# Reshaping a nanobody against a DeoR family regulator

The target is a DeoR family transcriptional regulator from Parabacteroides, possibly a single domain of it. Nothing here comes from a binding experiment: every structure and outcome is a prediction.

Target sequence: MSESMTETKLTERQMKMLNLIKELPTITAKKMSETLSVSQRTVERDLSTLKNKGVLMREGKDNDGLWQILITMG

Starting nanobody, numbered sequentially rather than by an antibody scheme: QVQLQESGGGLVQAGGSLRLSCAVSGSFSSIDSMGWYRQAPGKQREFVASIDSTGVTHYRDSVKGRFTISRDNAKNTVYLQMNSLKPEDTAVYYCNAIYLSELVGYWLYLYWGQGTQVTVSS

Here is the predicted structure of the unmutated complex.
């Protein structure tokens, strides 16, 4: 909270998740876990991490919500 | 080194307006997102609004239609126009900036300002 700058390396899995969300904003954690061959809990932890870093936000509820990518990716 | 400085906070009556500014200083190739978060005492910091390098904006549902984020690339400054303010908007407002480096791997650089107090009286 009090730090003025931080840096973090995004994992290859986290970048793949961002690309999946960019292509299909309605994608579920379950579908991402199947696509990436990892547990759903791992995907949910990565989503929480990306949200806390300001890369993602979630609008709506549960399965009806959409992930919004907040940074330019290109 | 990138630094962020917020200004424009203060005390305003409910229904009033304020305009926050966040000036960016330092040397950098680009900034991929700028935005505003806020934190009230005893609560977690929450997202308010963002604008990316292509001009795409996002807003927290509770501020849509009342707050407008914009940027002036010539001045390296982002603004938050806050209209129809409510006591629930009372918080310290923090500017942030995000840069994603793709040179070697994917490195996320996250910068925060020191915050500016917004107080909305009833």

The binder's CDR3 runs alongside the target's N-terminal strand, with binder Y106, L108, L110 and framework W112 pairing backbone to backbone with target L10, T8, T6 and S4. CDR1 and CDR2 meet the target's C-terminal loop around L70 to T72, while framework K64 forms a salt bridge with target E59. Each candidate carries replacements in the binder and is compared with the working design, the best so far.

## 1. Positions 32 and 108

The replacements are D to E at position 32, which hydrogen-bonds to target T72, and L to V at 108, which rests against target L10, K53 and V55. Predicted binding is weaker. The candidate cannot be placed reliably, so the cause is unclear.

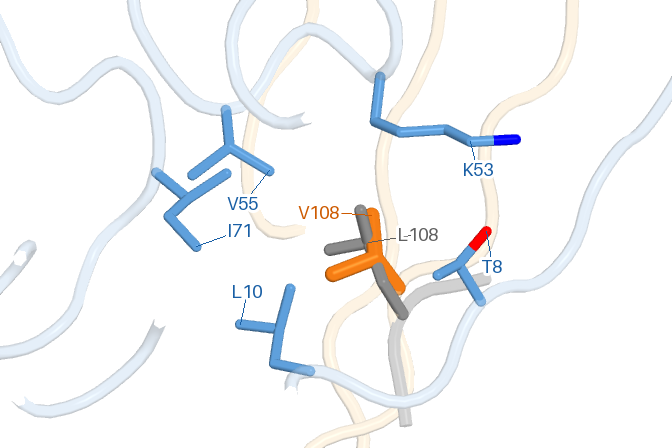
L to V at 108 beside target T8, L10, K53 and V55, with the old side chain gray, the new orange and the target blue. Only one of the repeated predictions is pictured each time, with dashes for its possible hydrogen bonds; some don't hold up in repeat predictions, and the text doesn't count them.

## 2. Positions 102 and 111

E to T at position 102 alters a residue grazing target G74, and Y to S at 111 removes a ring lying on target M5. Predicted affinity is essentially unchanged, and the working design stays. T102 has no lasting contact and S111 only brushes the strand, while binder L100 gains target M15. The ring may be dispensable, or its loss offset.

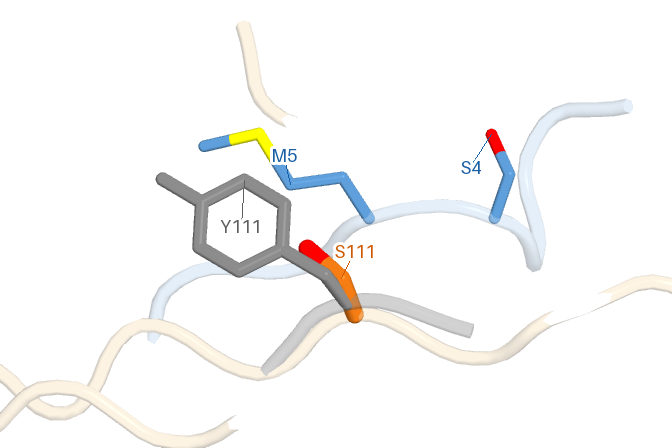
Y to S at 111, with target S4 and M5.

## 3. Positions 33 and 34

In CDR1, S to A at position 33 removes a hydroxyl bonded to the target's L70 backbone, from a residue also touching I71. M to L at 34 involves no steady contact. The candidate scores above the working design and takes its place. A33 keeps target I71, binder L100 gains M15, and binder L108 gains T8. A small nonpolar group may suit I71, though L34 could help indirectly.

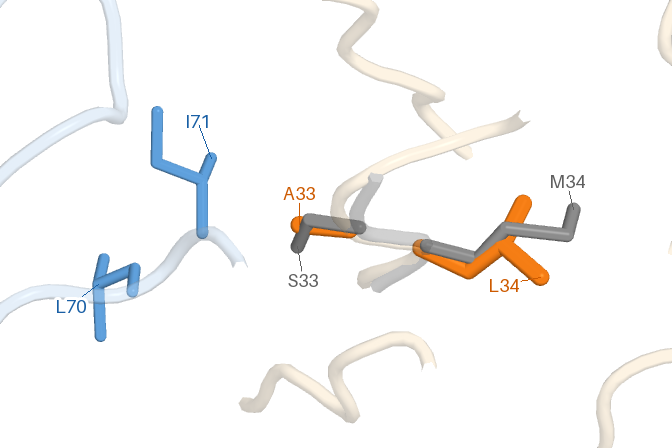
S to A at 33 and M to L at 34, with target L70 and I71.

## 4. Positions 52 and 106

D to E at position 52 lengthens a residue skimming target L70 to T72. Y to K at 106 changes one that pairs with target L10 and leans on M15. Predicted affinity falls sharply, and no dependable pose emerges. Lysine may be a poor substitute for a ring against methionine.

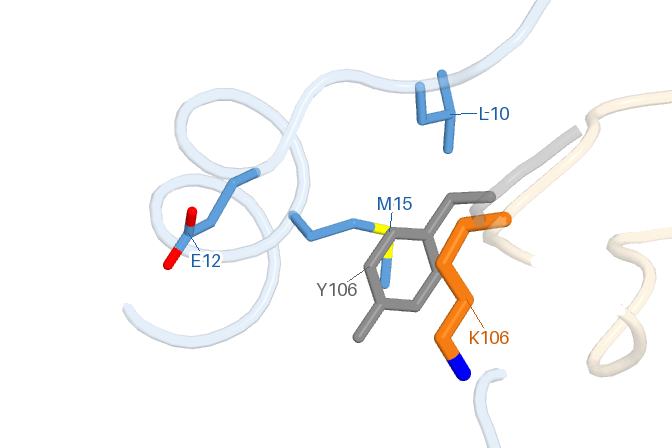
Y to K at 106, with target L10, E12 and M15.

## 5. Positions 50 and 109

This candidate has S to A at position 50, lightly touching target L70, and Y to W at 109, lying against target E7. The predicted effect is negative. With the binding mode uncertain, contacts offer no explanation.

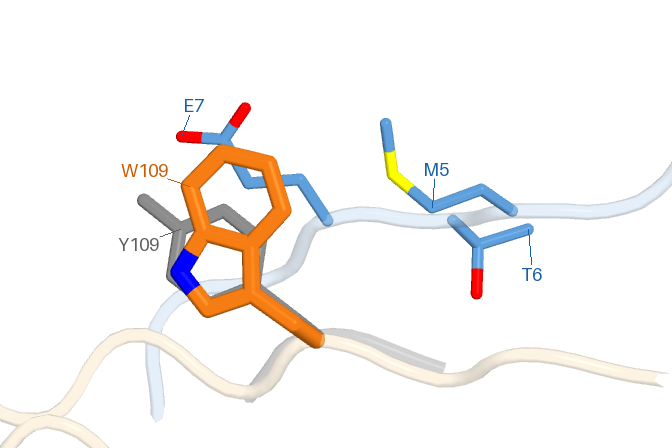
Y to W at 109, with target M5, T6 and E7.

## 6. Positions 32, 98, 100 and 110

D to G at position 32, I to T at 98 and L to P at 100 all alter neighbors of target I71. L to T at 110 shortens a side chain against target K53. Together they are predicted to weaken binding. The pose is unresolved, but less nonpolar cover for I71 is a plausible cost.

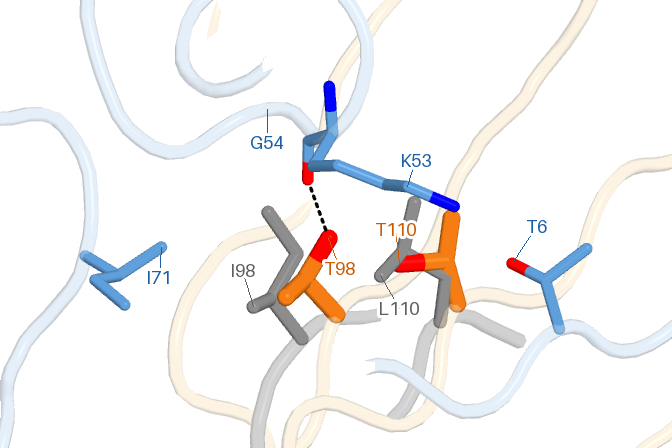
L to T at 110 and I to T at 98, with target T6, K53, G54 and I71.

## 7. Positions 107 and 110

W to G at position 107 strips away a ring spanning target E7 to K9, and L to F at 110 adds bulk beside target K53. The candidate scores far below the working design, without a trustworthy pose. Glycine could loosen the paired strand, or phenylalanine could crowd K53.

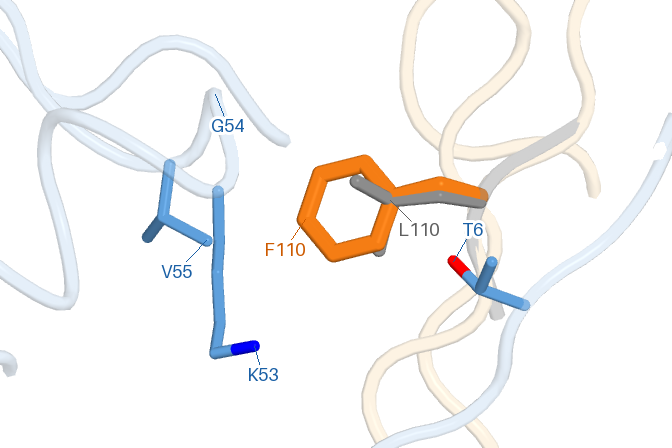
L to F at 110, laid onto the earlier design's pose, with target T6, K53, G54 and V55.

## 8. Positions 52 and 107

D to N at position 52 neutralizes a marginal neighbor of target L70 to T72, while W to T at 107 replaces the ring over target E7 to K9. Predicted affinity rises, and both are carried forward. T107 still touches E7 and now hydrogen-bonds to K9; N52 remains peripheral. Threonine, polar and comfortable in strands, plausibly suits this charged face, although its share of the gain is unknown.

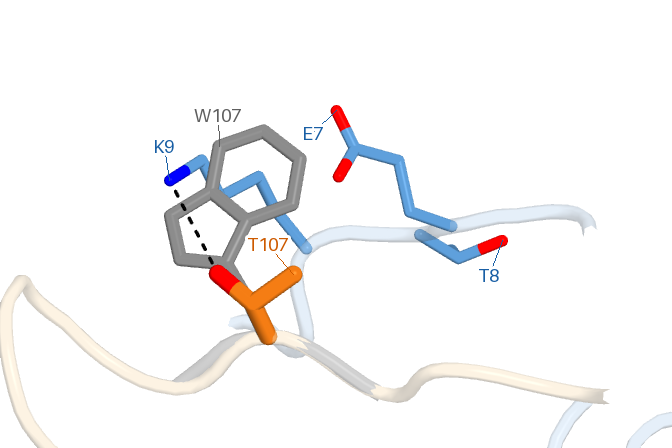
W to T at 107, with target E7, T8 and K9.

## 9. Positions 53, 100, 109 and 111

S to D at position 53 changes a hydrogen-bond partner of target T72. With it come L to I at 100, against target M15 and I71, Y to I at 109, on E7, and Y to N at 111, on M5. Predicted binding is much weaker. No reliable structure is available to separate their effects.

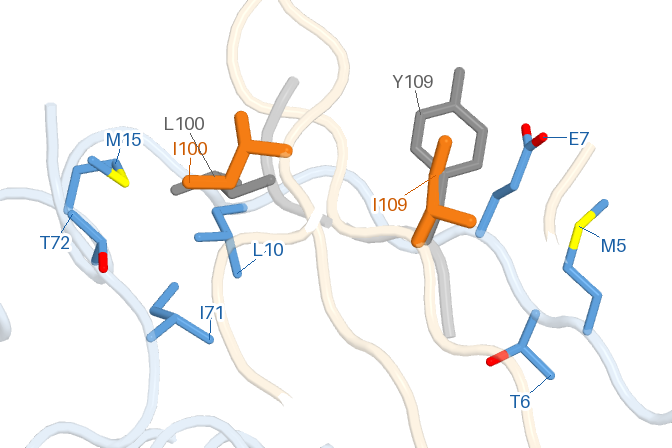
Y to I at 109 and L to I at 100, with target M5, E7, M15 and I71.

## 10. Positions 52 and 53

N to D at position 52 restores the original acid at the edge of target L70 and T72, and S to N at 53 enlarges the serine bonded to T72. Predicted affinity falls. N53 still bonds to T72, but its backbone hydrogen bond disappears, as do binder D32's bonds there. This network may need serine's compactness, though the returning charge could also matter.

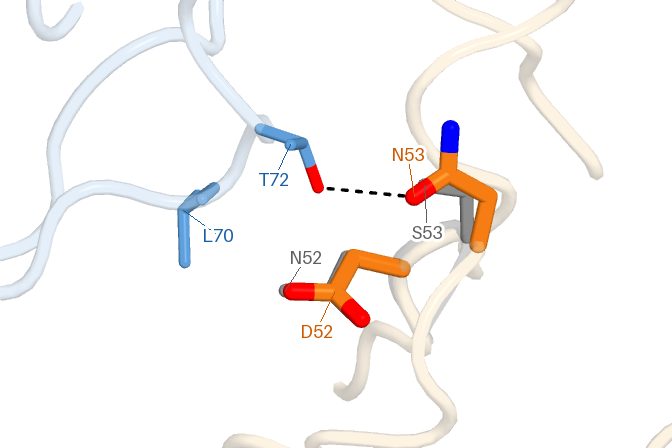
N to D at 52 and S to N at 53, with target L70 and T72.

## 11. Positions 33, 98, 107 and 108

A to M at position 33 and I to Y at 98 enlarge residues touching target I71. T to Y at 107 alters the partner of target K9, and L to Y at 108 faces target K53 and V55. The predicted effect is strongly negative. The model finds no convincing arrangement, perhaps because of the added bulk.

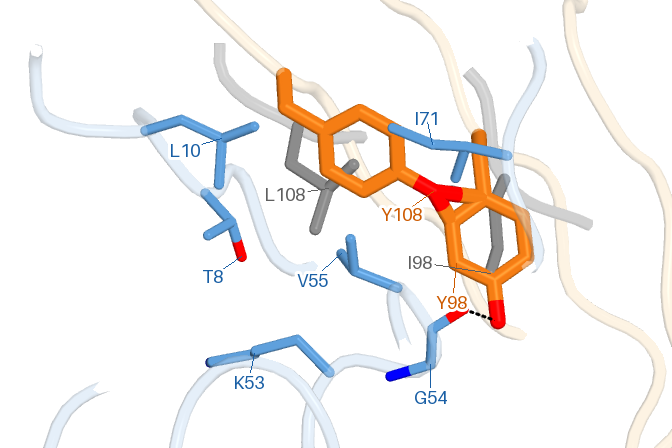
L to Y at 108 and I to Y at 98, with target L10, K53, V55 and I71.

## 12. Positions 58, 99, 100 and 101

H to F at position 58 sits against target M57, Q68 and L70, and L to F at 100 against target M15 and I71. Y to R at 99 and S to D at 101 change residues without steady contacts. The set is predicted to strengthen binding and becomes the working design.

F58 keeps target Q68 and L70, while F100 extends its reach to L10 and M73. Binder E102 now touches M73 and bonds to the G74 backbone. The ring at 100 probably fills this hydrophobic patch better, but none of the replacements is tested alone.

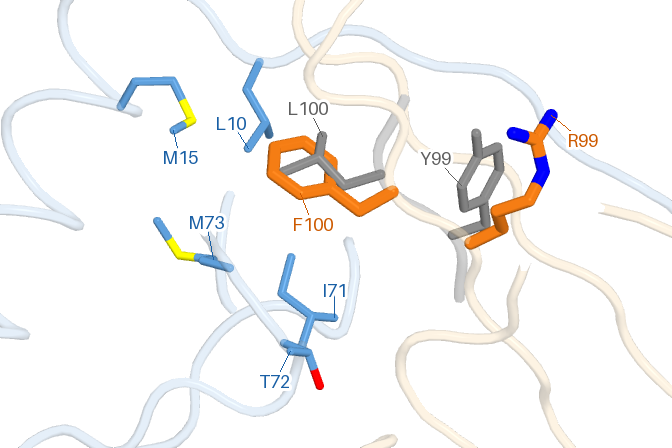
L to F at 100 and Y to R at 99, with target L10, M15, I71 and M73.

## 13. Positions 54, 102, 104 and 108

T to Q at position 54 and V to I at 104 alter residues grazing target T72 and K9, respectively. E to G at 102 removes the side chain at target M73 and G74, and L to V at 108 shortens the one among T8, L10, K53 and V55. The candidate scores below the working design. Q54 gains firmer contact with T72, but G102 disengages, V108 loses its side-chain contacts with T8 and K53, and binder D32 and S53 each lose a bond to T72. These losses likely outweigh the gain.

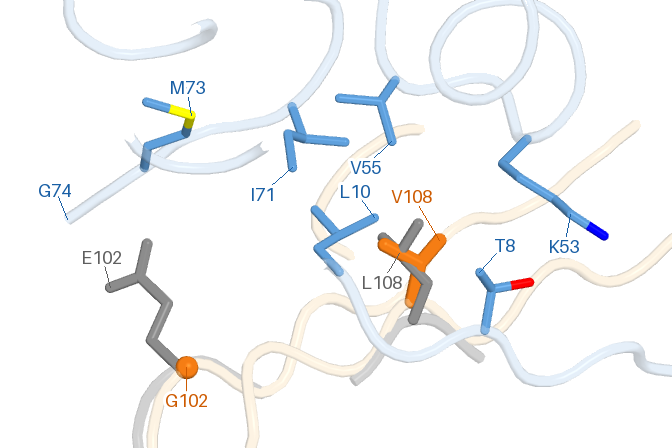
L to V at 108 and E to G at 102, with target T8, K53, M73 and G74.

## 14. Positions 107 and 108

T to I at position 107 removes the hydroxyl by target K9, and L to M at 108 unbranches the side chain against target L10, K53 and V55. Predicted affinity falls steeply. M108 keeps the same neighbors, whereas I107 loses the K9 hydrogen bond. That loss may contribute, as may methionine's flexibility.

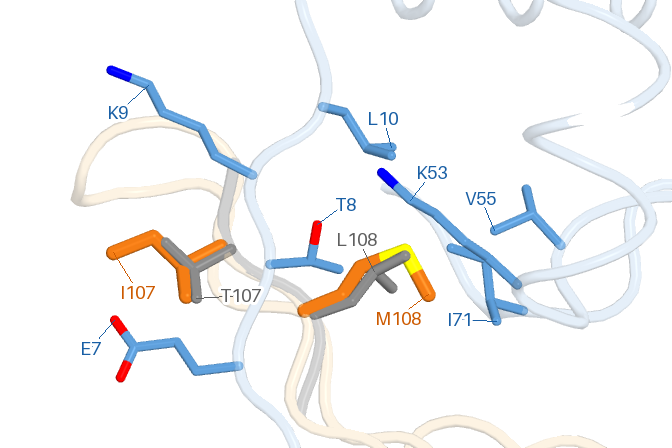
L to M at 108 and T to I at 107, with target K9, L10, K53 and V55.

## 15. Positions 32, 98, 100 and 105

Here D to Y at position 32, bonded to target T72, joins I to Y at 98, against target G54 and I71. F to M at 100 removes the ring from the hydrophobic patch, and G to A at 105 borders target K9 and L10. Predicted binding is far weaker, with no settled pose. Tyrosine at 98 again accompanies a large drop and may be too big.

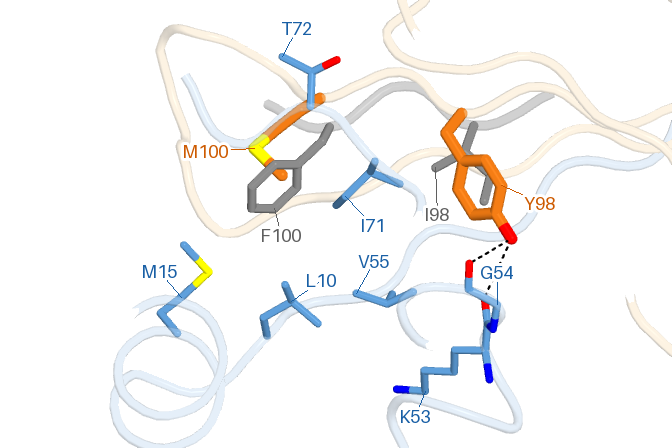
I to Y at 98 and F to M at 100, with target L10, M15, G54 and I71.

## 16. Positions 50, 58, 100 and 108

S to T at position 50 and F to W at 58 enlarge neighbors of target L70. F to W at 100 and L to F at 108 enlarge neighbors of target L10. The candidate scores well below the working design. Crowding is plausible, but the placement is too uncertain to show it.

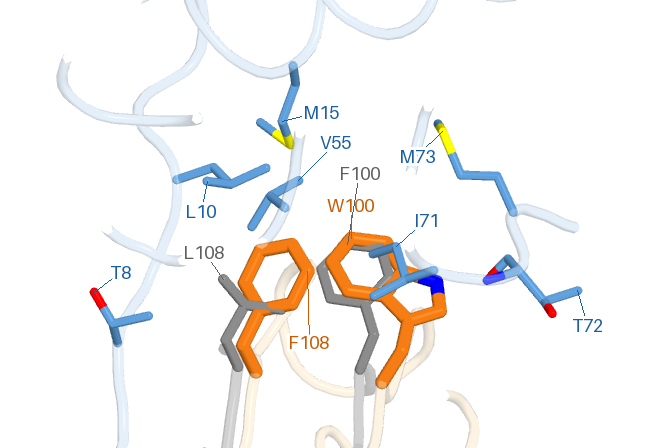
L to F at 108 and F to W at 100, with target L10, M15, V55 and I71.

## 17. Positions 108 and 110

L to F at position 108 and L to E at 110 replace leucines that pair with the target strand and touch its K53. They are predicted to weaken binding greatly. E110 gains a salt bridge with K53 and a hydrogen bond to T6, but F108 loses side-chain contact with T8 and L10, and binder I98 leaves target G54. The polar gains apparently cannot make up for the poorer fit.

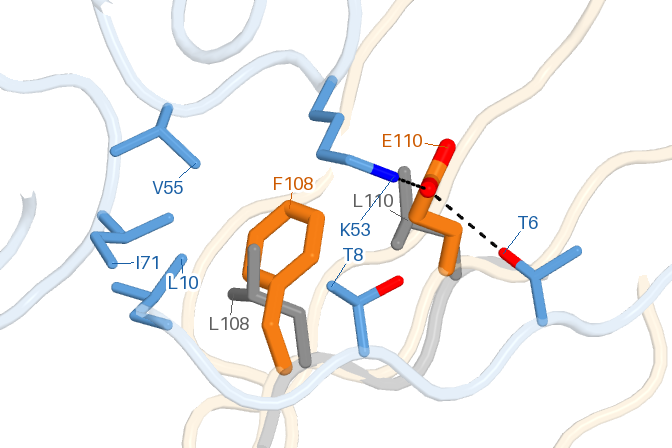
L to F at 108 and L to E at 110, with target T6, T8, L10 and K53.

## 18. Positions 53, 100, 105 and 108

S to I at position 53 removes the hydroxyl at target T72. Around target L10, F to Y at 100 adds a hydroxyl, G to D at 105 adds a charge, and L to G at 108 deletes a side chain. The predicted effect is heavily negative. No credible pose results, though losing the leucine could leave a cavity.

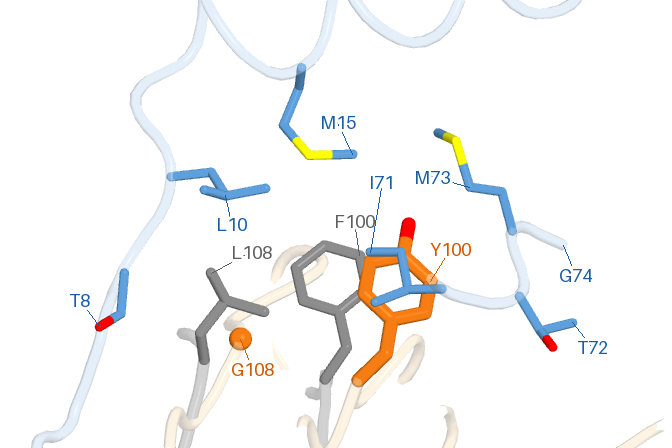
F to Y at 100 and L to G at 108, with target L10, M15, I71 and M73.

## 19. Positions 32, 33, 52 and 58

D to S at position 32, bonded to target T72, comes with A to G at 33, against target I71. N to P at 52 changes a marginal neighbor of target L70 and T72, and F to N at 58 removes the ring on Q68 and L70. Predicted affinity falls. S32 keeps the backbone pairing but loses the other T72 bond, G33 only skims I71, and P52 stays peripheral. N58 adds contact with target M57, yet probably covers L70 less well.

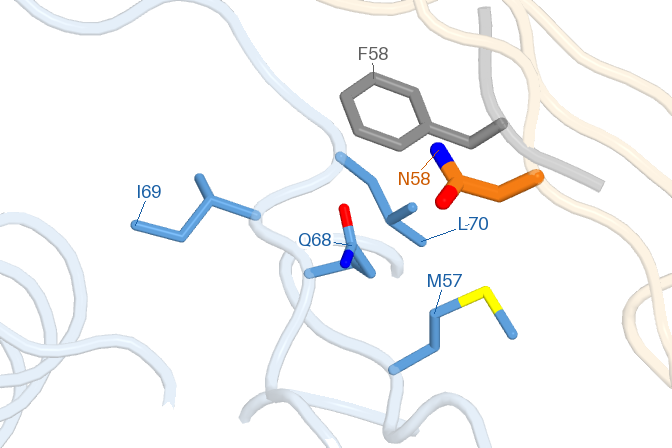
F to N at 58, with target M57, Q68 and L70.

## What the target wants

Candidate 12 is the best overall. It scores far above the start, with a moderately confident predicted interface, and carries A33, L34, N52, F58, R99, F100, D101 and T107.

Final sequence: QVQLQESGGGLVQAGGSLRLSCAVSGSFSSIDALGWYRQAPGKQREFVASINSTGVTFYRDSVKGRFTISRDNAKNTVYLQMNSLKPEDTAVYYCNAIRFDELVGYTLYLYWGQGTQVTVSS

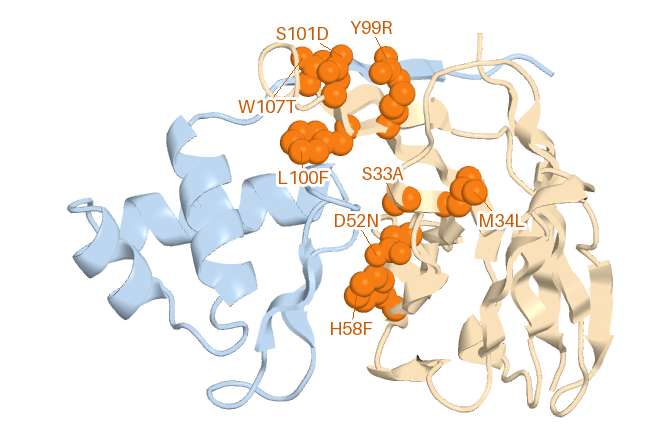
The final complex, target pale blue and binder pale orange, with side chains that differ from the start as orange spheres.

The predictions favor a binder that pairs with the target's N-terminal strand through positions 106, 108, 110 and 112. Along it, they favor tyrosine at 106 against target M15, a small polar threonine at 107 for K9, and leucines at 108 and 110 by K53. Every candidate replacing L108 scores lower, though always with other replacements present.

They also favor nonpolar cover for target I71 from binder A33, I98 and F100, the last also reaching L10, M15 and M73, and a phenylalanine at 58 over target L70. Compact polar residues, binder D32 and S53, hold target T72.

Best avoided, on these predictions, are extra bulk at 98 and 108, glycine in the paired strand, disruption of the T72 hydrogen bonds, and new charge pairs bought at the expense of close nonpolar fit.